Researcher: The target is a VapC45 PIN-like domain-containing protein from Alphaproteobacteria, possibly just one domain of it: MRVRADEHIAPAIVQAIGEIAASDGFELTSVLVEGFGGSTDVHWITAFAKDGGHAILTADTDFLKQPPQVQAVERTGLKVIHLPSGWANASRAIQAGHLMIWWRRIEEQLSAMKPRECFTTPFSVNDAAPLRKVAIDFQAMGKKAKKANRVGRSASR

The starting design is a 92-residue minibinder: DEDDDDDDDMTDEEIKRRILEMMKRKLEDNEENFERKMKLSDERFAAFIEEDDDDDEEETEEMIEKVPKLIRERHRDGKERIIEEAERLLNQ

Modelled complex:
């Protein structure tokens, strides 16, 4: 299973997870190491799925509130693991520790979840709790994207 | 006992010996993997702590302690699974 971490997850952390926590059959790569620094989320998500990628790991707290990103998930069928609120503001050691503690649970969830689903981890060292499913309202995000495109076309095209 | 005298037929003892050798190899691999991950964990966390130095010292220590405990726990669980699988195969 191939997982891509977004730009909010430091490449050094991605490397540490791959070396220490990842099981055989799982590969975690970084948008930044793969040469997609400066790319829009829609671009790298689309390119990753076309290249046979399976899942996104994101620390962007607003990811599911952004219509283009949600539509990209819908089109590509990628699975989403969303890191908890506050994770991106924690120290590198806490970020790495949290991911190492939770990584096997993340792998289990990725194996069990369906395309286009999103799950989040607790922000805790206690890994007894399950990951929590986060609902994605694809219809609502599609309507928002269509509305934004109509406004942009009225202004310029 | 019909003549099923192919030279490649394994005896029950040869099957058991191969199962035990497979178990030994898996236990050695599990030990090597554990030692490697413990070393890498120590190295990576030392680097992260040096980068972060000023904040959340108590939370950082909790992470530093929990990650090695997790690696040790997975090593123990892996060892137990390897032994249990070998025992199951030997009792067939």
């Amino acid at each position: 299973m191939r997982v891509r971490a977004d730009e909010h997850i430091a490449p050094a952390i991605v490397q540490a997870i791959g070396e220490i926590a990842a099981s055989d059959g799982f590969e975690l790569t970084s948008v930044l190491v793969e040469g997609f620094g400066g790319s829009t989320d829609v671009h790298w998500i689309t390119a990753f799925a076309k290249d046979g990628g399976h899942a996104i790991l994101t620390a962007d707290t607003d990811f599911l509130k952004q219509p283009p990103q949600v539509q990209a998930v819908e089109r590509t069928g990628l699975k989403v693991i969303h890191l908890p609120s506050g994770w991106a503001n924690a120290s590198r050691a806490i970020q790495a520790g949290h991911l190492m503690i939770w990584w096997r649970r993340i792998e289990e969830q990725l194996s069990a979840m369906k395309p286009r689903e999103c799950f989040t981890t607790p922000f805790s060292v206690n890994d007894a709790a399950p990951l929590r499913k986060v609902a994605i309202d694809f219809q609502a995000m599609g309507k928002k994207a269509k509305k934004a495109n109509r406004v942009g076309r009225s202004a310029s095209r | 006992d019909e003549d099923d005298d192919d030279d490649d037929d394994m005896t029950d003892e040869e099957i058991k010996r191969r199962i035990l050798e497979m178990m030994k190899r898996k236990l050695e691999d599990n030990e090597e993997n554990f030692e490697r991950k413990m070393k890498l964990s120590d190295e990576r966390f030392a680097a992260f702590i040096e980068e972060d130095d000023d904040d959340d010292e108590e939370e950082t220590e909790e992470m530093i302690e929990k990650v090695p405990k997790l690696i040790r726990e997975r090593h123990r669980d892996g060892k137990e699974r390897i032994i249990e699988e070998a025992e199951r195969l030997l009792n067939q």

How does it sit?

Modeller: Every structure and binding effect I describe is computed, not measured. Two binder helices lie against a largely nonpolar, helical face of the target. The first brings Lys37, Leu40, Arg44, Phe45 and Phe48 to the target's stretches from Ala12 to Ile20 and Arg92 to Met100. In the binder's connecting loop, Asp52 hydrogen-bonds to the backbone of target Arg92 and Ala93. The second helix runs past the target's Ile101, Arg104 and Val125.

Researcher: Take F45V, D56I and V67S together. Binder Phe45 covers the target's Ala93, Ala96, Gly97 and Met100, Asp56 grazes its Ile94, and Val67 meets its Met100 and Ile101. Do these edits improve predicted binding, or are they a liability?

Modeller: They're a serious predicted liability, and the mutant has no reliable placement on the target. Shrinking the ring and making position 67 polar probably both cost nonpolar contact, but three simultaneous edits can't be separated.

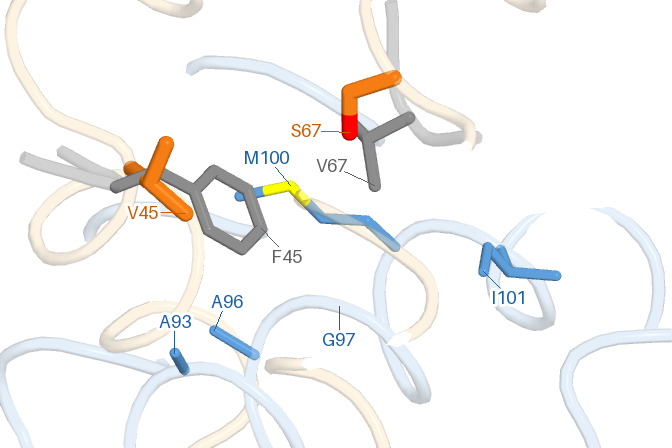
F45V and V67S, laid onto the parent's pose near target Ala93, Gly97, Met100 and Ile101, with old side chains gray, new ones orange and target residues blue. Here and below, any dashes link polar atoms that lie close in one sampled model; only those that persist from model to model count as bonds in the text.

Researcher: In R74Y, the binder loses an arginine that lies against the target's like-charged Arg104. Is this mutant predicted to bind worse than the parent sequence?

Modeller: Yes, far worse, with no dependable model of the complex. Removing a repulsion might sound helpful, and the contacts don't explain the result.

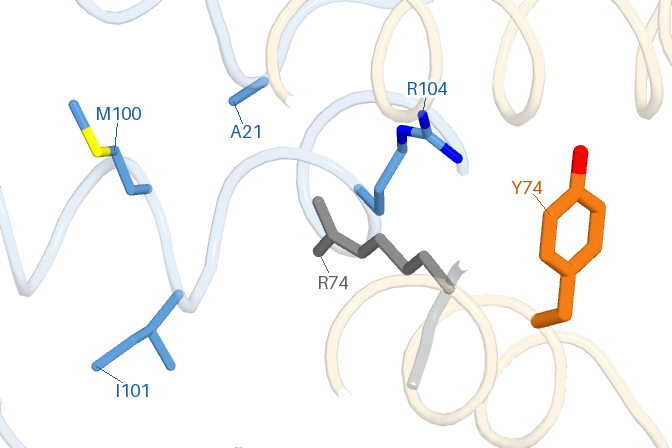
R74Y, laid onto the parent's pose near target Ala21, Met100, Ile101 and Arg104.

Researcher: Binder Arg44 rests on the target's Ala16 and forms a salt bridge with its Glu19. How does R44Y fare in the predictions against the parent sequence?

Modeller: It fares better, and becomes the parent sequence. Tyr44 hydrogen-bonds to the target's Gln15 and Glu19 and lies against Gln15, Ala16 and Ile20. Tyrosine seems to suit this mixed patch, with a ring for the nonpolar part and a hydroxyl for the polar edge.

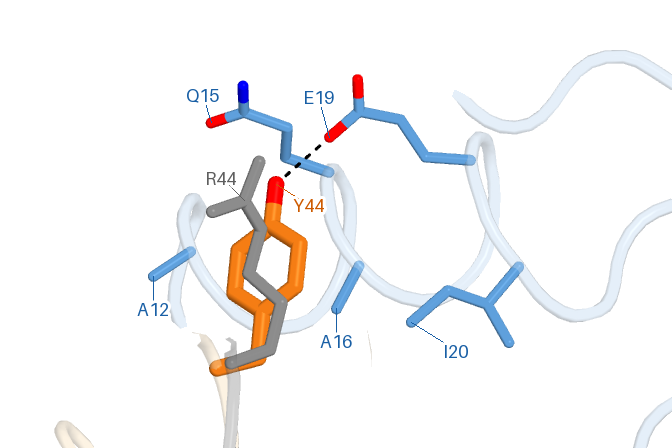
R44Y beside target Gln15, Ala16, Glu19 and Ile20.

Researcher: Now K37I, S41M and E62Y. Binder Lys37 touches the target's Ile20 and hydrogen-bonds to its backbone, Ser41 brushes that same residue, and Glu62 meets target Val125. Does this mutant weaken or strengthen the predicted association?

Modeller: It greatly weakens the predicted association, leaving the binder's position uncertain. Isoleucine's side chain can't make the lysine's hydrogen bond, and methionine or tyrosine may crowd the interface, but no single edit can be blamed.

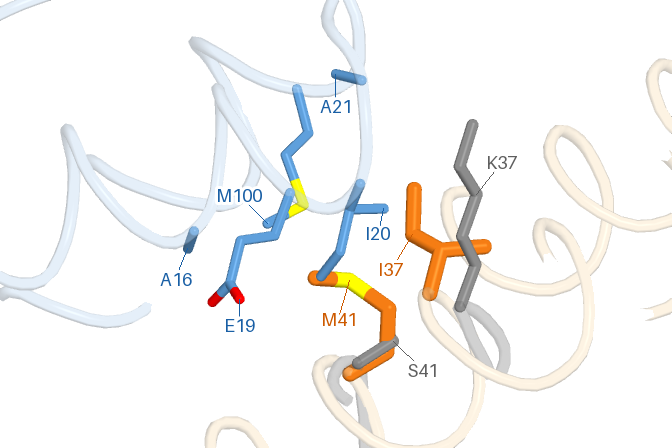
K37I and S41M, laid onto the parent's pose near target Ala16, Glu19, Ile20 and Ala21.

Researcher: Binder Leu40 lies against the target's Glu19 and Ile20. If L40E were made, would it be expected to lose grip?

Modeller: Yes, its predicted grip loosens sharply, and no trustworthy arrangement emerges. Glutamate probably fails to cover Ile20 while bringing a negative charge close to Glu19.

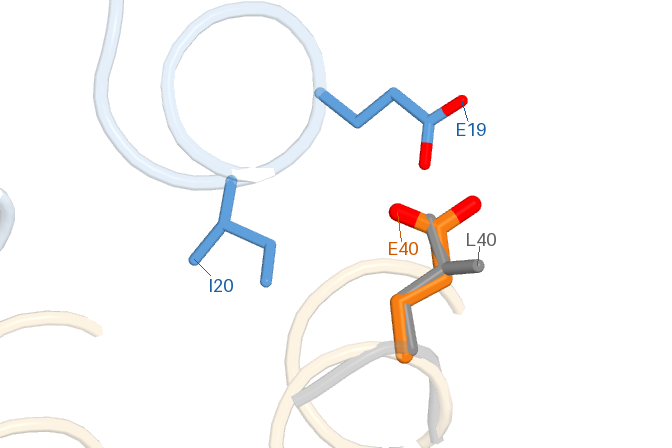
L40E beside target Glu19 and Ile20.

Researcher: Binder Leu70 contacts the target's Ile101. Does L70A reduce the predicted affinity?

Modeller: No, predicted affinity stays about the same, and the parent sequence stands. Ala70 only skims the target's Met100 and Ile101, but binder Met63 now reaches Ile101 and binder Ile71 reaches Met100, which may compensate. Meanwhile, binder Lys37 and Lys66 lose their hydrogen bonds to the target backbone, Lys66 loses a salt bridge with target Asp127, and binder Glu73 comes near that same acid.

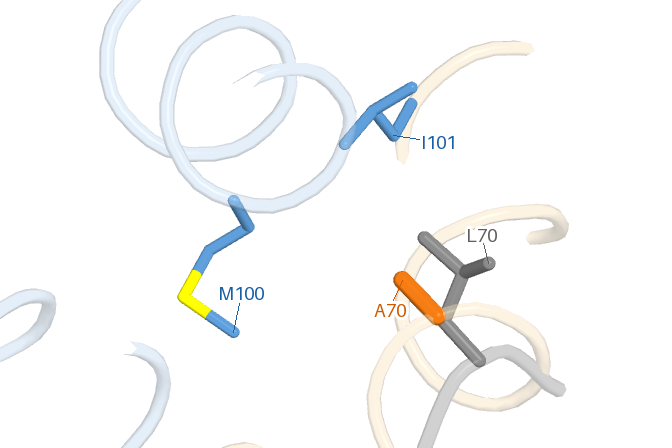
L70A beside target Met100 and Ile101.

Researcher: E62L replaces the binder glutamate that touches target Val125. Does it help predicted binding, or is it a liability?

Modeller: Neither; it's predicted to be about neutral, so it isn't kept. Leu62 makes no lasting contact with the target, which suggests that the contact with Val125 contributes little.

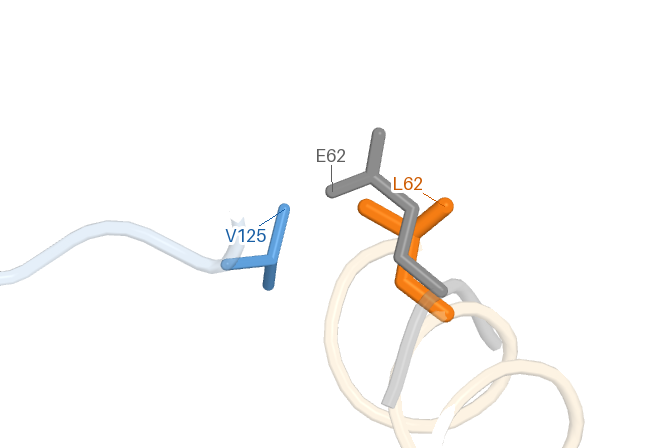
E62L near target Val125.

Researcher: L40D changes the binder leucine against target Glu19 and Ile20. Is this mutant expected to be worse at binding than the parent sequence?

Modeller: Yes, it's predicted to be far worse, and the binder finds no convincing seat. Both acids give the same result, consistent with this spot favoring a nonpolar side chain over a negative one.

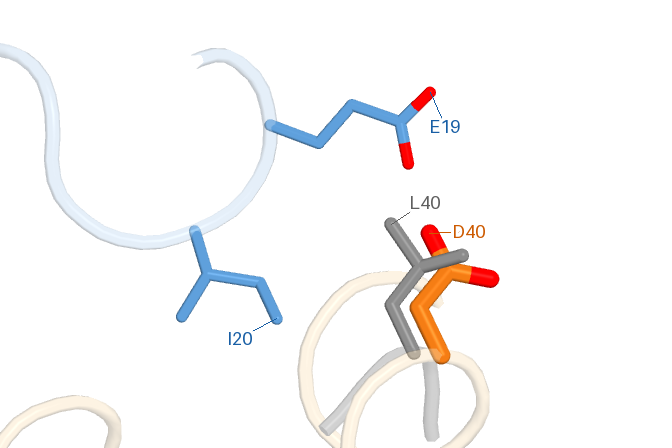
L40D beside target Glu19 and Ile20.

Researcher: F45Y adds a hydroxyl to the binder ring that covers target Ala93, Ala96, Gly97 and Met100. How does it fare?

Modeller: It's predicted to fare far worse. Tyr45 hydrogen-bonds to the backbone of Ala93 and Gly97 and still touches Ala93 and Met100, but no longer lies against Ala96 and Gly97. Accommodating the hydroxyl probably shifts the ring out of a close fit, and the new bonds don't repay that.

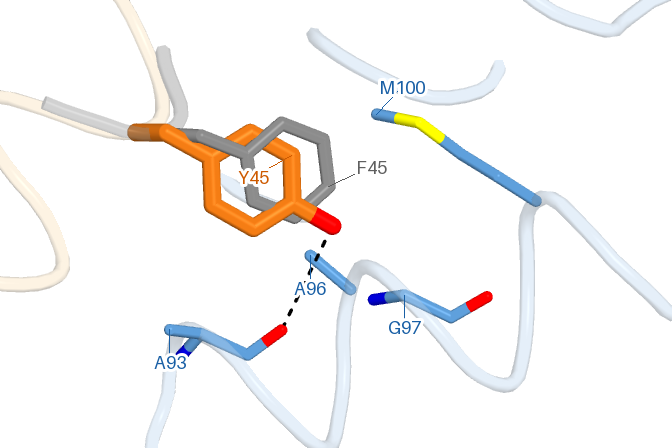
F45Y beside target Ala93, Ala96, Gly97 and Met100.

Researcher: F45L puts leucine in place of that ring, over the same target patch. Does it weaken or strengthen the modelled association?

Modeller: It weakens the modelled association, though less severely than tyrosine. Leu45 keeps only Met100, and binder Arg74 loses contact with target Arg104. The target's alanines and glycine leave a shallow hollow that a flat ring probably fills better than a smaller, branched chain.

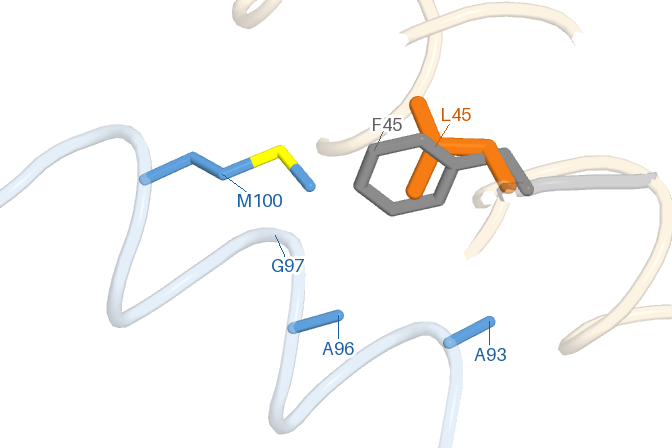
F45L beside target Ala93, Ala96, Gly97 and Met100.

Researcher: Consider S41A, M63T and R74Y together. In the parent sequence, Ser41 grazes target Ile20, Met63 touches target Gly97, and Arg74 lies against target Arg104. Would this mutant be expected to lose grip?

Modeller: No, its predicted grip tightens, and all three edits are carried forward. Ala41 still only brushes Ile20, Thr63 meets the target's Gly97 and Val125, and Tyr74 meets its Ala21 and Arg104. Alanine favors helices, and tyrosine removes a like-charge pairing, so either might help. But R74Y alone was far worse in the starting design, so its effect seems to depend on context, and the credit belongs to the combination.

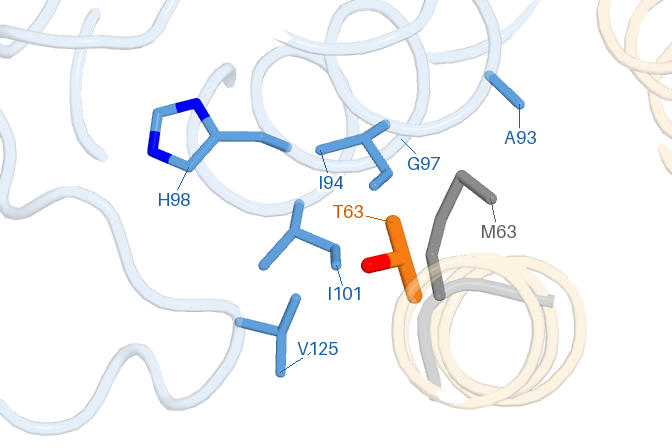
M63T beside target Ile94, Gly97, His98 and Val125.

Researcher: Binder Val67 now contacts the target's Met100. Does V67Q lower the computed affinity?

Modeller: Yes, computed affinity falls a long way, and the model can't place the binder with any assurance. A longer, polar side chain probably fits poorly against the methionine. That agrees with the earlier mutant containing V67S, although it had other edits too.

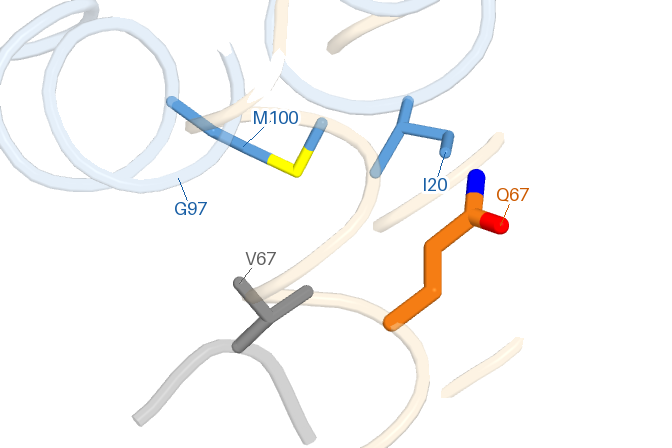
V67Q, laid onto the parent's pose near target Ile20, Gly97 and Met100.

Researcher: Binder Tyr44 hydrogen-bonds to target Gln15 and Glu19, and lies against both as well as Ala16 and Ile20. Is Y44F a predicted improvement or a liability?

Modeller: It's a large predicted liability. Phe44 retains only Ala16, and a new salt bridge from binder Arg36 to target Glu19 doesn't make up the loss. The edit removes just the hydroxyl, so its hydrogen bonds probably matter both directly and by holding the ring in place.

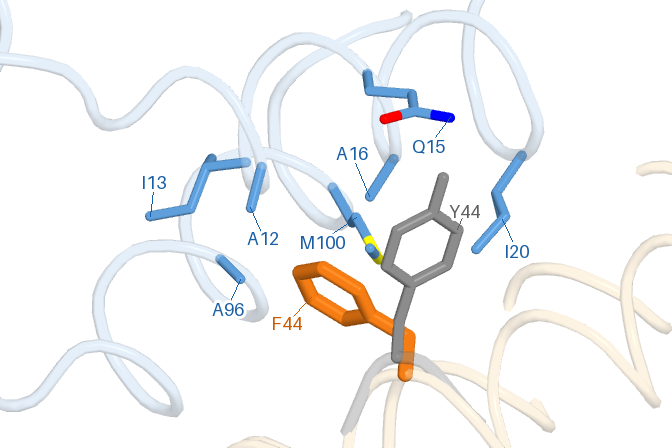
Y44F near target Gln15, Ala16 and Ile20.

Researcher: Y44R swaps that tyrosine, with the same contacts, for the original arginine. Is this mutant predicted to bind worse than the parent sequence?

Modeller: Yes, far worse, and its placement is unreliable. Arginine did sit here in the starting design, so the later edits may have made the binder more dependent on tyrosine. Together with Y44F, this suggests that the position is best served by both ring and hydroxyl.

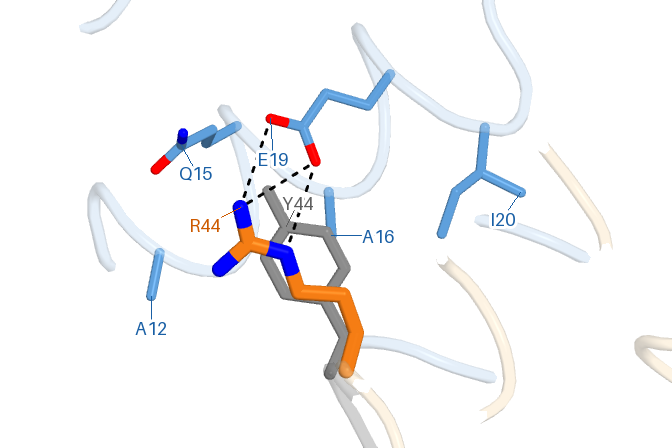
Y44R near target Gln15, Ala16, Glu19 and Ile20.

Researcher: Binder Phe45 still covers target Ala93, Ala96, Gly97 and Met100. How does F45V on its own compare with the parent sequence?

Modeller: It's predicted to fare far worse, with no well-defined complex. Valine is probably too short to fill the hollow, and it suits helices less well. This edit could account for the first mutant's result, although the parent sequence has since changed.

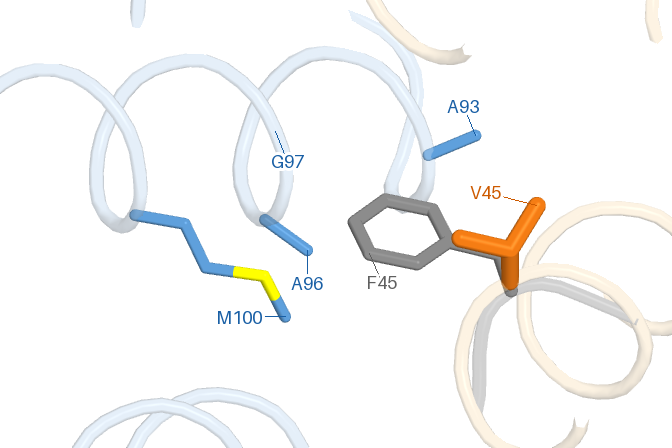
F45V near target Ala93, Ala96, Gly97 and Met100.

Researcher: Now A41G, F45L and Y74Q. Binder Ala41 skims target Ile20, Phe45 fills that hollow, and Tyr74 meets target Ala21 and Arg104. Is the predicted association weaker or stronger?

Modeller: The predicted association is much weaker. Leu45 has no persistent target contact, Gly41 just brushes Ile20, and Gln74 only grazes Ile20 and Ala21. F45L was already unfavorable alone. Losing the second ring and putting a flexible glycine in a helix may add to that, but those effects aren't isolated.

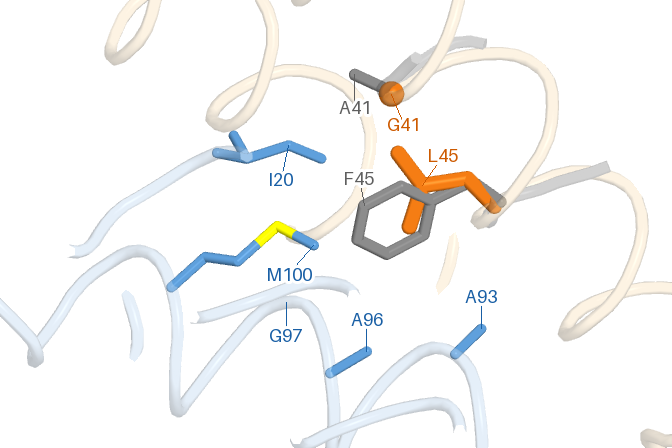
F45L and A41G near target Ile20, Ala93, Ala96, Gly97 and Met100.

Researcher: Asp55, in the binder's loop, has no regular contact with the target. Would D55V be expected to loosen its grip?

Modeller: No, the predicted grip tightens, and the edit is kept. Val55 only just reaches target Ser91, while binder Glu62 and Thr63 lose contact with target Val125 and Lys66 loses its hydrogen bond to that residue's backbone. The contacts don't explain the gain. Removing a charge from a very acidic loop may change how the loop settles.

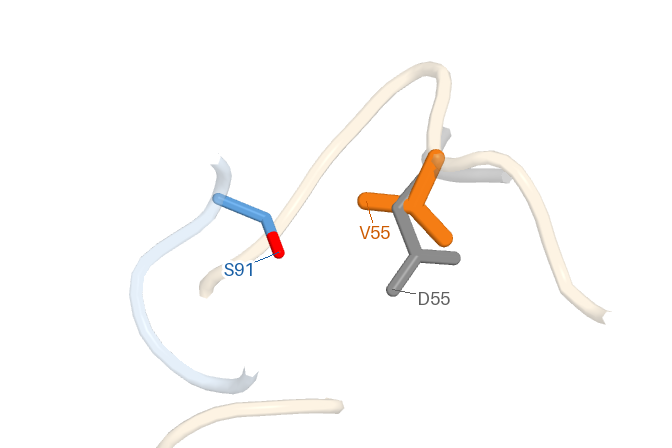
D55V near target Ser91.

Researcher: Which design is best overall?

Modeller: That last mutant, which carries S41A, R44Y, D55V, M63T and R74Y. It's predicted to bind far better than the starting design, with a confidently modelled interface: DEDDDDDDDMTDEEIKRRILEMMKRKLEDNEENFERKMKLADEYFAAFIEEDDDVDEEETEETIEKVPKLIREYHRDGKERIIEEAERLLNQ

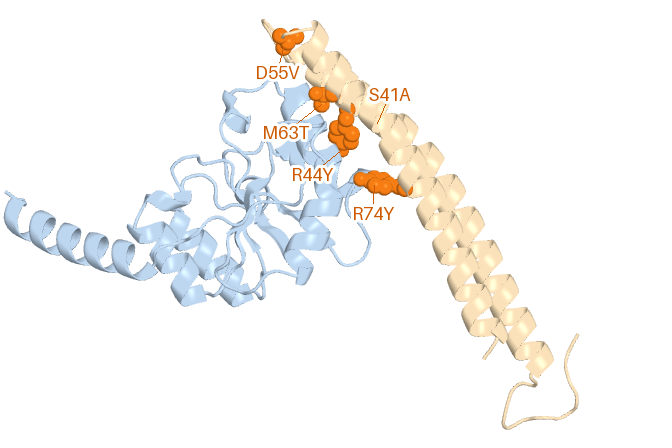
The whole final complex, with the target pale blue, the binder pale orange and side chains that differ from the start shown as orange spheres.

Researcher: What does this target want from a binder?

Modeller: The predictions favor a closely fitted nonpolar center with hydrogen bonds at its edges. Binder position 45 favors phenylalanine over the target's Ala93, Ala96, Gly97 and Met100. Position 44 favors tyrosine, whose hydroxyl reaches target Gln15 and Glu19. Leucine at 40 and valine at 67 supply nonpolar contact with target Ile20 and Met100, respectively.

Binder Phe48 spans both target helices and Asp52 bonds to the target backbone, but neither was varied. Lys37, which bonds to the backbone of target Ile20, was changed only alongside other edits. Alanine at 41, threonine at 63 and tyrosine at 74 are favored as a set, and valine at 55 for unclear reasons. Position 62 tolerates leucine, and 70 tolerates alanine.

The predictions argue against acids at 40, a polar side chain like glutamine at 67, losing either the ring or the hydroxyl at 44, and shrinking the ring at 45 or giving it a hydroxyl.